# Mutating an antibody Fv against NrdH-redoxin

The target is NrdH-redoxin from Actinomycetota: MEIKEVKVFTTPTCPFCVMAKDFLRTKGVDYVEKNVADDVDARQEMMELTGQAGVPVIFIDGDVVVGFNRTMLESLLTEN

The starting Fv, numbered sequentially along each chain, is: VH: EVQLQQSGPELVKPGASVKMSCKASGYTFINKLMHWVKQKPGQGLEWIGYIIAINGNTKYNEKFKGKATLTSDKSSSTAYMELSSLTSEDSAVYYCARLARNNYWGQGTLVTVSA VL: DIVMTQSPATLSVTPGDRVSLSCRASQSISEYLHWYRQKSHESPRLLIKYATTLESGIPSRFSGSGSGSDFTLSINSVEPEDVGVYYCQNSHGLTYTFGSGTKLEIK

Folding the sequences together gives this model.
Amino acid sequence: MEIKEVKVFTTPTCPFCVMAKDFLRTKGVDYVEKNVADDVDARQEMMELTGQAGVPVIFIDGDVVVGFNRTMLESLLTEN
Amino acid sequence: EVQLQQSGPELVKPGASVKMSCKASGYTFINKLMHWVKQKPGQGLEWIGYIIAINGNTKYNEKFKGKATLTSDKSSSTAYMELSSLTSEDSAVYYCARLARNNYWGQGTLVTVSA
Amino acid sequence: DIVMTQSPATLSVTPGDRVSLSCRASQSISEYLHWYRQKSHESPRLLIKYATTLESGIPSRFSGSGSGSDFTLSINSVEPEDVGVYYCQNSHGLTYTFGSGTKLEIK
């Protein structure tokens, strides 16, 4: 099953954001990184999606994970 | 099996409110968006908004702000929509849906607003 | 706001016909366009996601094409069970706008 739309909302100094990006890379998943510290539009998009300012936020094909949660991410990546 | 089981049909009077439910099973409810969609008889689909159960965050189609209120209950994996100040324009089938990689729709809740 | 315009509004066809349904967005939505079929008295069913990706369990006679603002759903050889209303749906930018629908009839 192909994953088509992955966005990762990050800040430059976020260790869990690095972990989330490394996880996705290891799974061979392409993603768009959105830096919410520097990009006002990215920050607004994250706030509309989750109502909170904590990073990382990972959007995958219409679903979202707040924070780095390996188990939830694995579940979303393997859903049929 | 993923299931979205919606509450039964409602016959209500103009000016009243109605609250309907959508019980989710077969997936992790808390971190997924739940969408609501309106369909008037013989007409098209109209997106109302979504809610995410983790913190109750919502986004609404501007047309439905003040008309629809979305809530959820994490412990029962149930999303709710309340429609207020009902008029005949609110008579429709209302769907809950996952509009994501895994796409699922409830069976719909018929609301009939009749004097 | 993104407006999704579908044409034609009604399409009457004979089984075996090849048909194409059009969906046009008022501005570019890249490939974030999805197609549904709704049969009478049923919930909508996803056919095509992200403009071109066939949903699991959907017959191969269905295909999607396009990107940006101009999209097409094709049915290679229409079957009687394909009767229903077809909707396109935008998901670009966390907006979830449906088109007005194309009713497909057999005759």

All structures and outcomes here are predicted rather than measured, and real binding may differ.

## Round 1: heavy Y50H, heavy N55D, light Y50L

Each round mutates the parent, the best design so far. In CDR-H2, heavy Y50 and N55 hydrogen-bond to the backbone of target E48 and T50, respectively. Light Y50, in CDR-L2, rests against target K4, E5 and D61 and hydrogen-bonds to D61.

The predicted binding outlook is strongly negative. The variant has no reliable placement on the target. Losing hydrogen bonds may be responsible, but no single mutation can be blamed.

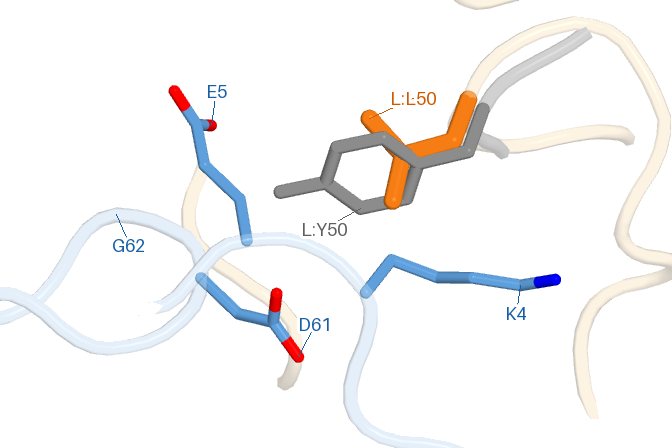
Light Y50L near target K4, E5, D61 and G62, laid onto the parent's pose, with the old side chain gray, the new one orange and target residues blue. In every panel, a dashed line is a polar contact in that particular model; the text goes by what most predictions agree on, which may be fewer bonds.

## Round 2: heavy I54V, heavy N102D, light Y32G

Heavy I54 grazes target V66, heavy N102 in CDR-H3 hydrogen-bonds to target E79, and light Y32 in CDR-L1 leans on target E5.

The complex is likely much looser than the parent's, and its arrangement is uncertain. Aspartate could repel target E79, while glycine removes the ring beside E5; either might contribute.

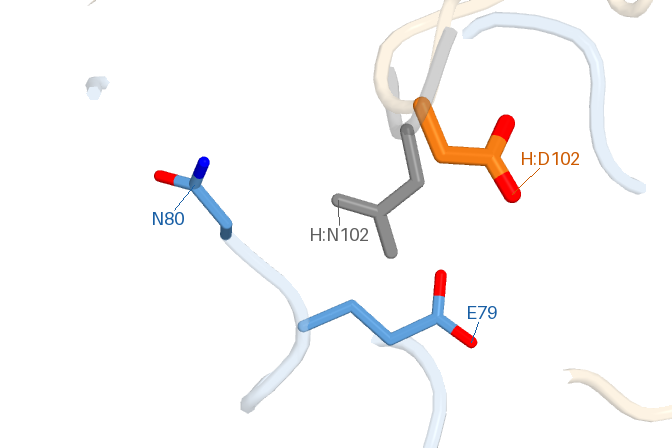
Heavy N102D with target E79 and N80.

## Round 3: light Y50R

Only light Y50 changes, the tyrosine lying against target K4, E5 and D61.

The predicted effect on binding, judged against the parent, is a large reduction. No dependable pose emerges. Although arginine might seem suited to the acidic neighbors, this site probably prefers tyrosine's flat ring and hydroxyl.

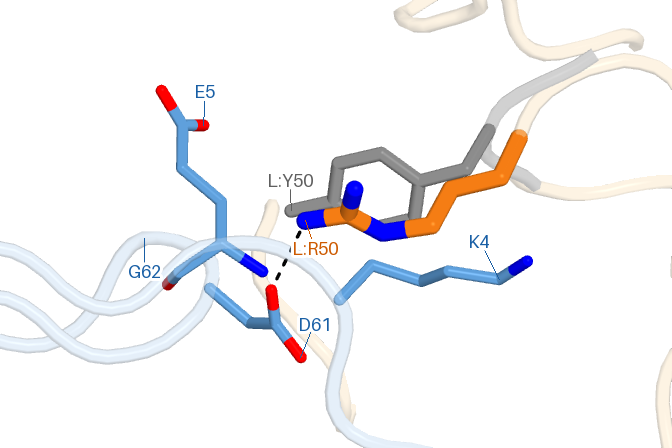
Light Y50R with target K4, E5, D61 and G62.

## Round 4: heavy N31E, heavy Y50I, light K49V

Heavy N31 in CDR-H1 touches target M72, heavy Y50 bonds to the target E48 backbone, and light K49 in the framework brushes target M1.

Compared with the parent, this variant shows a large loss of predicted affinity. Its position on the target is unresolved. Isoleucine cannot supply tyrosine's hydrogen bond, which is one possible cause among the mutations.

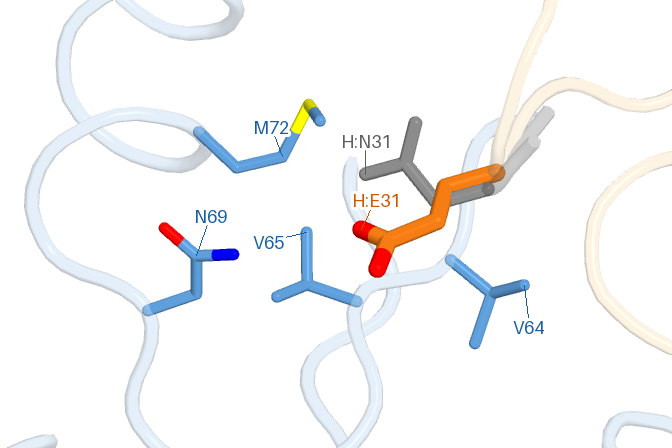
Heavy N31E with target V64, V65, N69 and M72.

## Round 5: heavy N31K, heavy K32R, light Y32S

Heavy N31 contacts target M72, neighboring heavy K32 lies against target D63 and L76, and light Y32 meets target E5.

The modelled binding outlook is strongly negative. Heavy K31 keeps the M72 contact and heavy R32 forms salt bridges with target D63 and E79, but light S32 hardly reaches E5. The missing ring may matter; the added salt bridges do not rescue the combination.

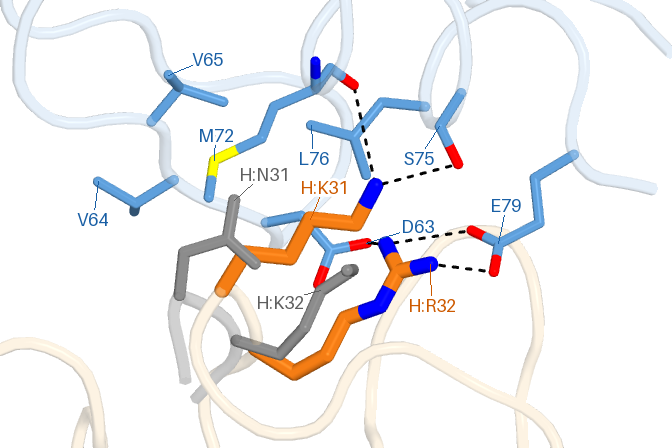
Heavy K32R and N31K with target D63, V64, V65, M72, L76 and E79.

## Round 6: heavy I52L

Heavy I52, in CDR-H2, sits against target V64.

The complex with heavy I52L is likely tighter than the parent's, and the mutation is carried forward. Leucine now contacts target T50. It is similarly hydrophobic but branches farther from the backbone, which may fit this surface better.

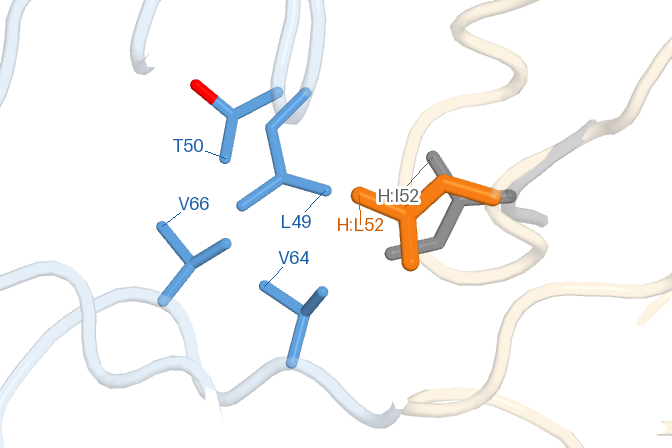
Heavy I52L with target L49, T50, V64 and V66.

## Round 7: heavy K32E

In the new parent, heavy K32 touches target D63 and L76 and forms a salt bridge with E79.

The expected effect on binding is a large reduction. The antibody adopts a different pose, with heavy E32 near the like-charged target E48. Reversing the charge probably makes the original acidic neighborhood unfavorable.

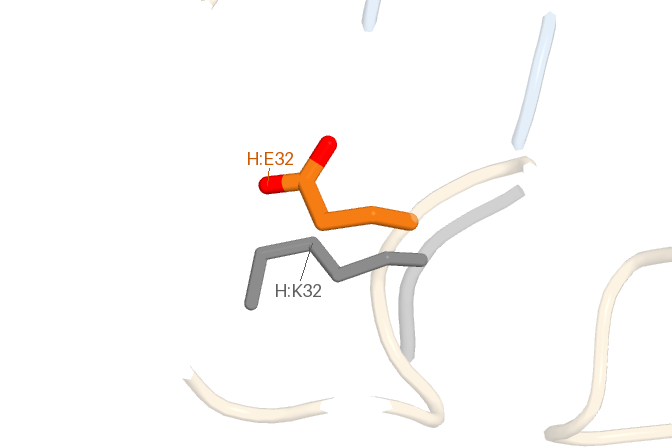
Heavy K32E, with the parent laid onto the variant's pose and no target residue close enough to draw.

## Round 8: heavy R101W

Heavy R101, in CDR-H3, contacts target M1, I3 and D61. It bonds backbone to backbone with D61 and also hydrogen-bonds to the backbone of target L76 and E79.

Relative to the parent, the variant shows a large drop in predicted affinity. Tryptophan keeps the D61 backbone bond and touches target M1, E2, K4 and N80, but the L76 and E79 bonds vanish, as does one between light Y50 and target E5. Bulk apparently cannot replace arginine's hydrogen-bond donors.

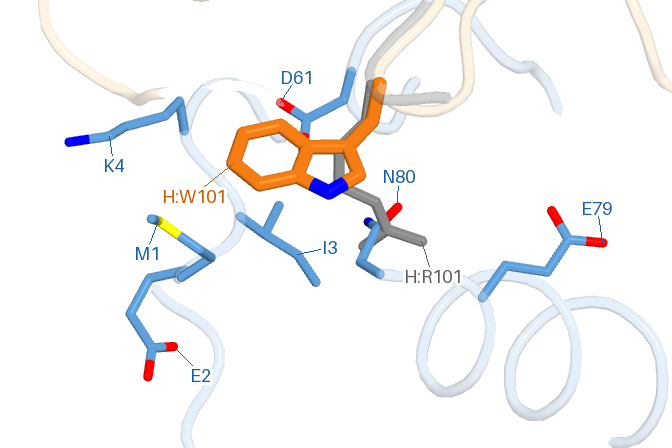
Heavy R101W with target M1, E2, I3, K4, D61, E79 and N80.

## Round 9: heavy T28S, heavy N55P, heavy N102Y

Heavy T28 has no consistent target contact, heavy N55 bonds to the target T50 backbone, and heavy N102 bonds to target E79.

The predicted binding outlook is strongly negative. Heavy S28 remains uninvolved, P55 only skims T50, and Y102 bonds to target D63. Heavy R101 gains a salt bridge with D63 but loses its D61 backbone bond, while heavy R98 loses a salt bridge with E79. This reshuffling around CDR-H3 may be costly, though the mutations' effects cannot be separated.

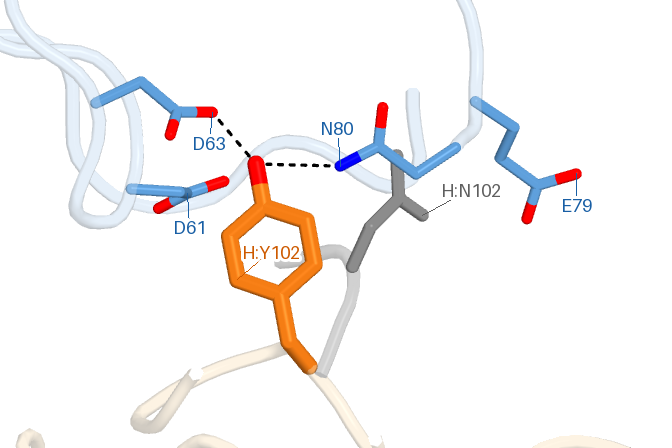
Heavy N102Y with target D61, D63, E79 and N80.

## Round 10: heavy N55V

Here heavy N55, with its bond to the target T50 backbone, changes alone.

The complex is likely tighter than the parent's, so heavy N55V joins I52L. Valine nestles against T50, and contacts appear between heavy L52 and target V64, heavy N57 and target L49, and light L94 and target F59. Close nonpolar contact seems to outweigh the hydrogen bond, so losing that bond is an unlikely explanation by itself for rounds 1 and 9.

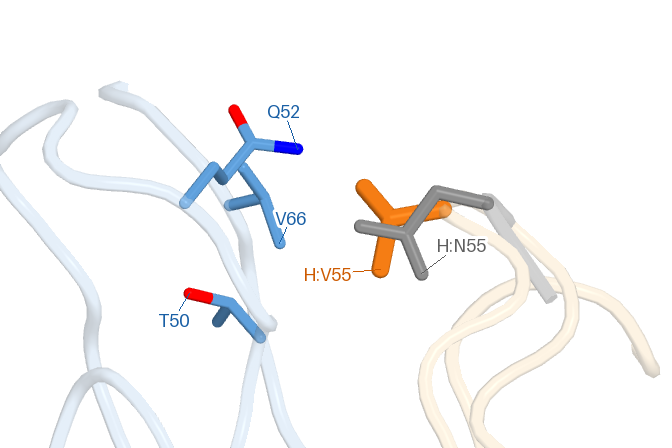
Heavy N55V with target T50, Q52 and V66.

## Round 11: heavy K32T, heavy L99K, light E31R

Heavy K32 lies against target D63 and L76, heavy L99 in CDR-H3 grazes target G62, and light E31 in CDR-L1 grazes target K4.

The predicted effect on binding is an improvement, and all three mutations pass to the next parent. Heavy T32 hydrogen-bonds to D63, heavy K99 only brushes target D61 and G62, and light R31 bonds to the K4 backbone. Heavy N31 and L33 gain bonds to the backbone of target V64 and G62, and heavy T28 reaches M72.

Meanwhile, heavy R101 loses its D61 backbone bond, heavy N102 its E79 bond, and light Y50 its D61 contact. A shorter residue at heavy 32 may let CDR-H1 settle closer, but the credit belongs to the set.

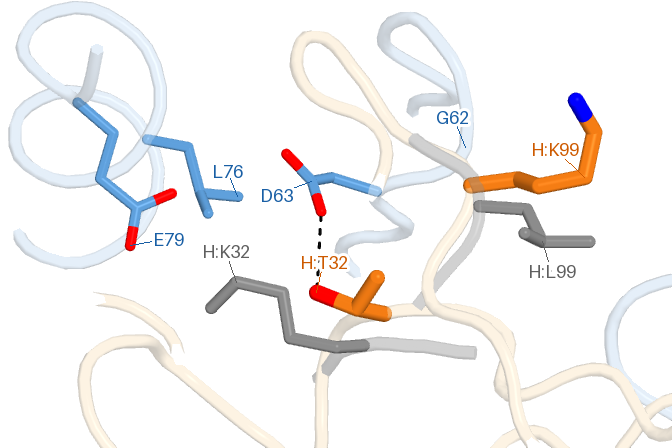
Heavy K32T and L99K with target G62, D63, L76 and E79.

## Round 12: heavy A100S

Heavy A100, in CDR-H3, rests against target G62.

Compared with the parent, the variant shows essentially no change in predicted affinity and is not kept. Serine lightly touches target D61, G62 and D63, seemingly small enough to fit without adding anything useful.

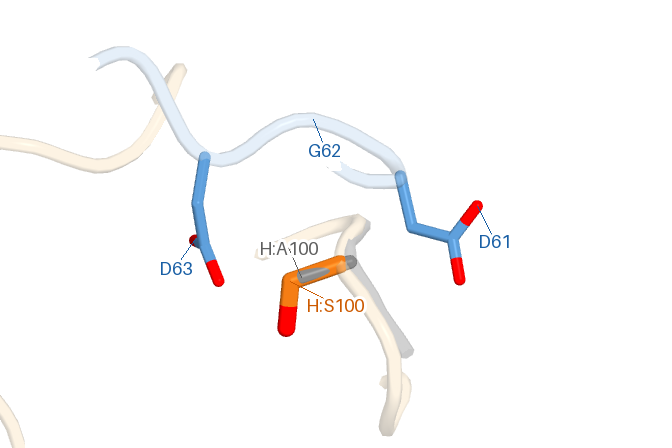
Heavy A100S with target D61, G62 and D63.

## Round 13: heavy T28N, heavy A100S, light T53S

Heavy T28 touches target M72, heavy A100 meets target G62, and light T53 in CDR-L2 contacts and hydrogen-bonds to target K4.

The computed binding outlook is neutral, so the parent stays. Heavy N28 keeps the M72 contact and light S53 the K4 bond. Heavy S100 now bonds to target D63, but heavy R98 loses its salt bridge there and heavy R101 leaves target M1. The gains and losses may cancel.

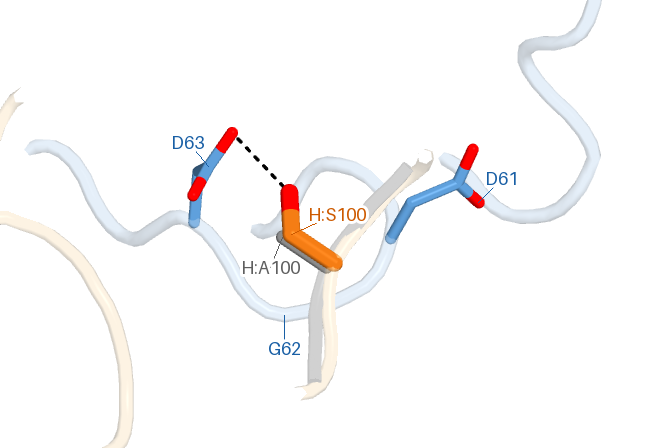
Heavy A100S with target D61, G62 and D63.

## Round 14: light T95S

Light T95, in CDR-L3, makes no lasting contact with the target.

The complex is likely about as tight as the parent's, which is retained. Serine makes no steady contact either, so the missing methyl group probably matters little.

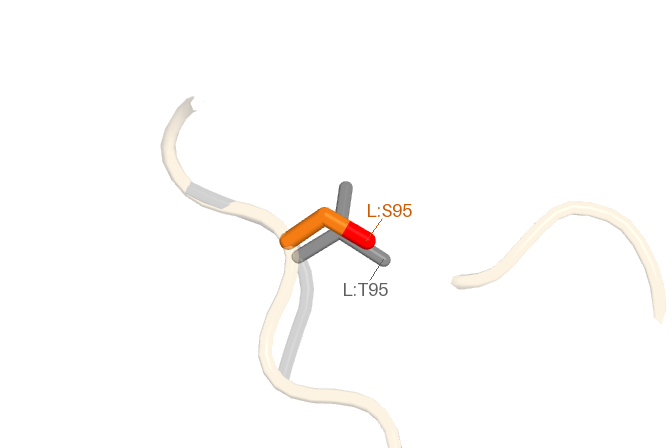
Light T95S, with no target residue close enough to draw.

## Round 15: light L94I

Light L94, also in CDR-L3, lies against target E45, E48 and L49.

The predicted effect on binding is a large reduction. Isoleucine keeps E45 and L49 but loses E48, and heavy R101 loses contact with target M1. Branching nearer the backbone may fit poorly here, though these modest changes do not fully explain so large a drop.

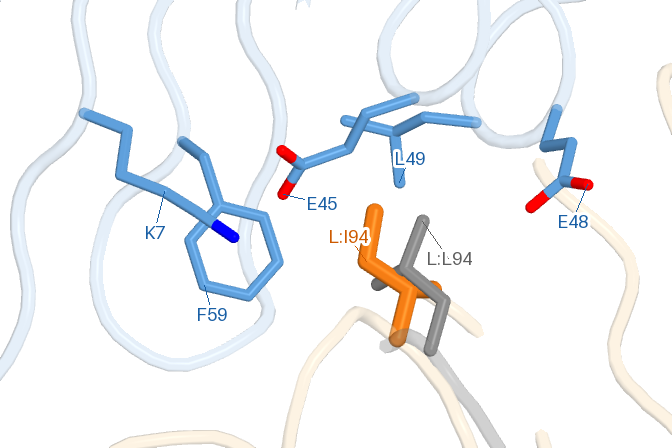
Light L94I with target K7, E45, E48, L49 and F59.

## The resulting design

The best design comes from round 11 and carries heavy K32T, I52L, N55V and L99K with light E31R. It is predicted to bind far better than the starting Fv, with a confidently modelled interface.

Its sequence is: VH: EVQLQQSGPELVKPGASVKMSCKASGYTFINTLMHWVKQKPGQGLEWIGYILAIVGNTKYNEKFKGKATLTSDKSSSTAYMELSSLTSEDSAVYYCARKARNNYWGQGTLVTVSA VL: DIVMTQSPATLSVTPGDRVSLSCRASQSISRYLHWYRQKSHESPRLLIKYATTLESGIPSRFSGSGSGSDFTLSINSVEPEDVGVYYCQNSHGLTYTFGSGTKLEIK

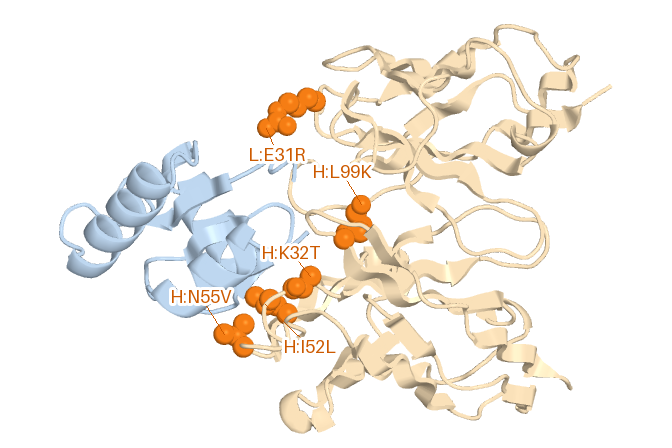
The final complex, with the target pale blue, the antibody pale orange and the side chains that differ from the start as orange spheres.

## What the predictions favor

Around target T50 and V64, the predictions favor well-fitted aliphatic side chains, leucine at heavy 52 and valine at heavy 55. Leucine is also preferred at light 94, beside target E45, E48 and L49. Heavy Y50, N57 and K59 supply hydrogen bonds and a salt bridge along target E48 and L49.

Near target D63 and E79, the favored design uses heavy R98 for salt bridges and heavy R101 for bonds to the target backbone. Heavy 100 tolerates alanine or serine. Heavy T32 and K99 and light R31 are supported only as a group. By target K4 and E5, tyrosine is favored at light 50, and more tentatively at light 32.

The predictions argue against glutamate at heavy 32, tryptophan at heavy 101, arginine at light 50 and isoleucine at light 94. Neither an opposite charge nor a similar side chain guarantees a good fit to this target.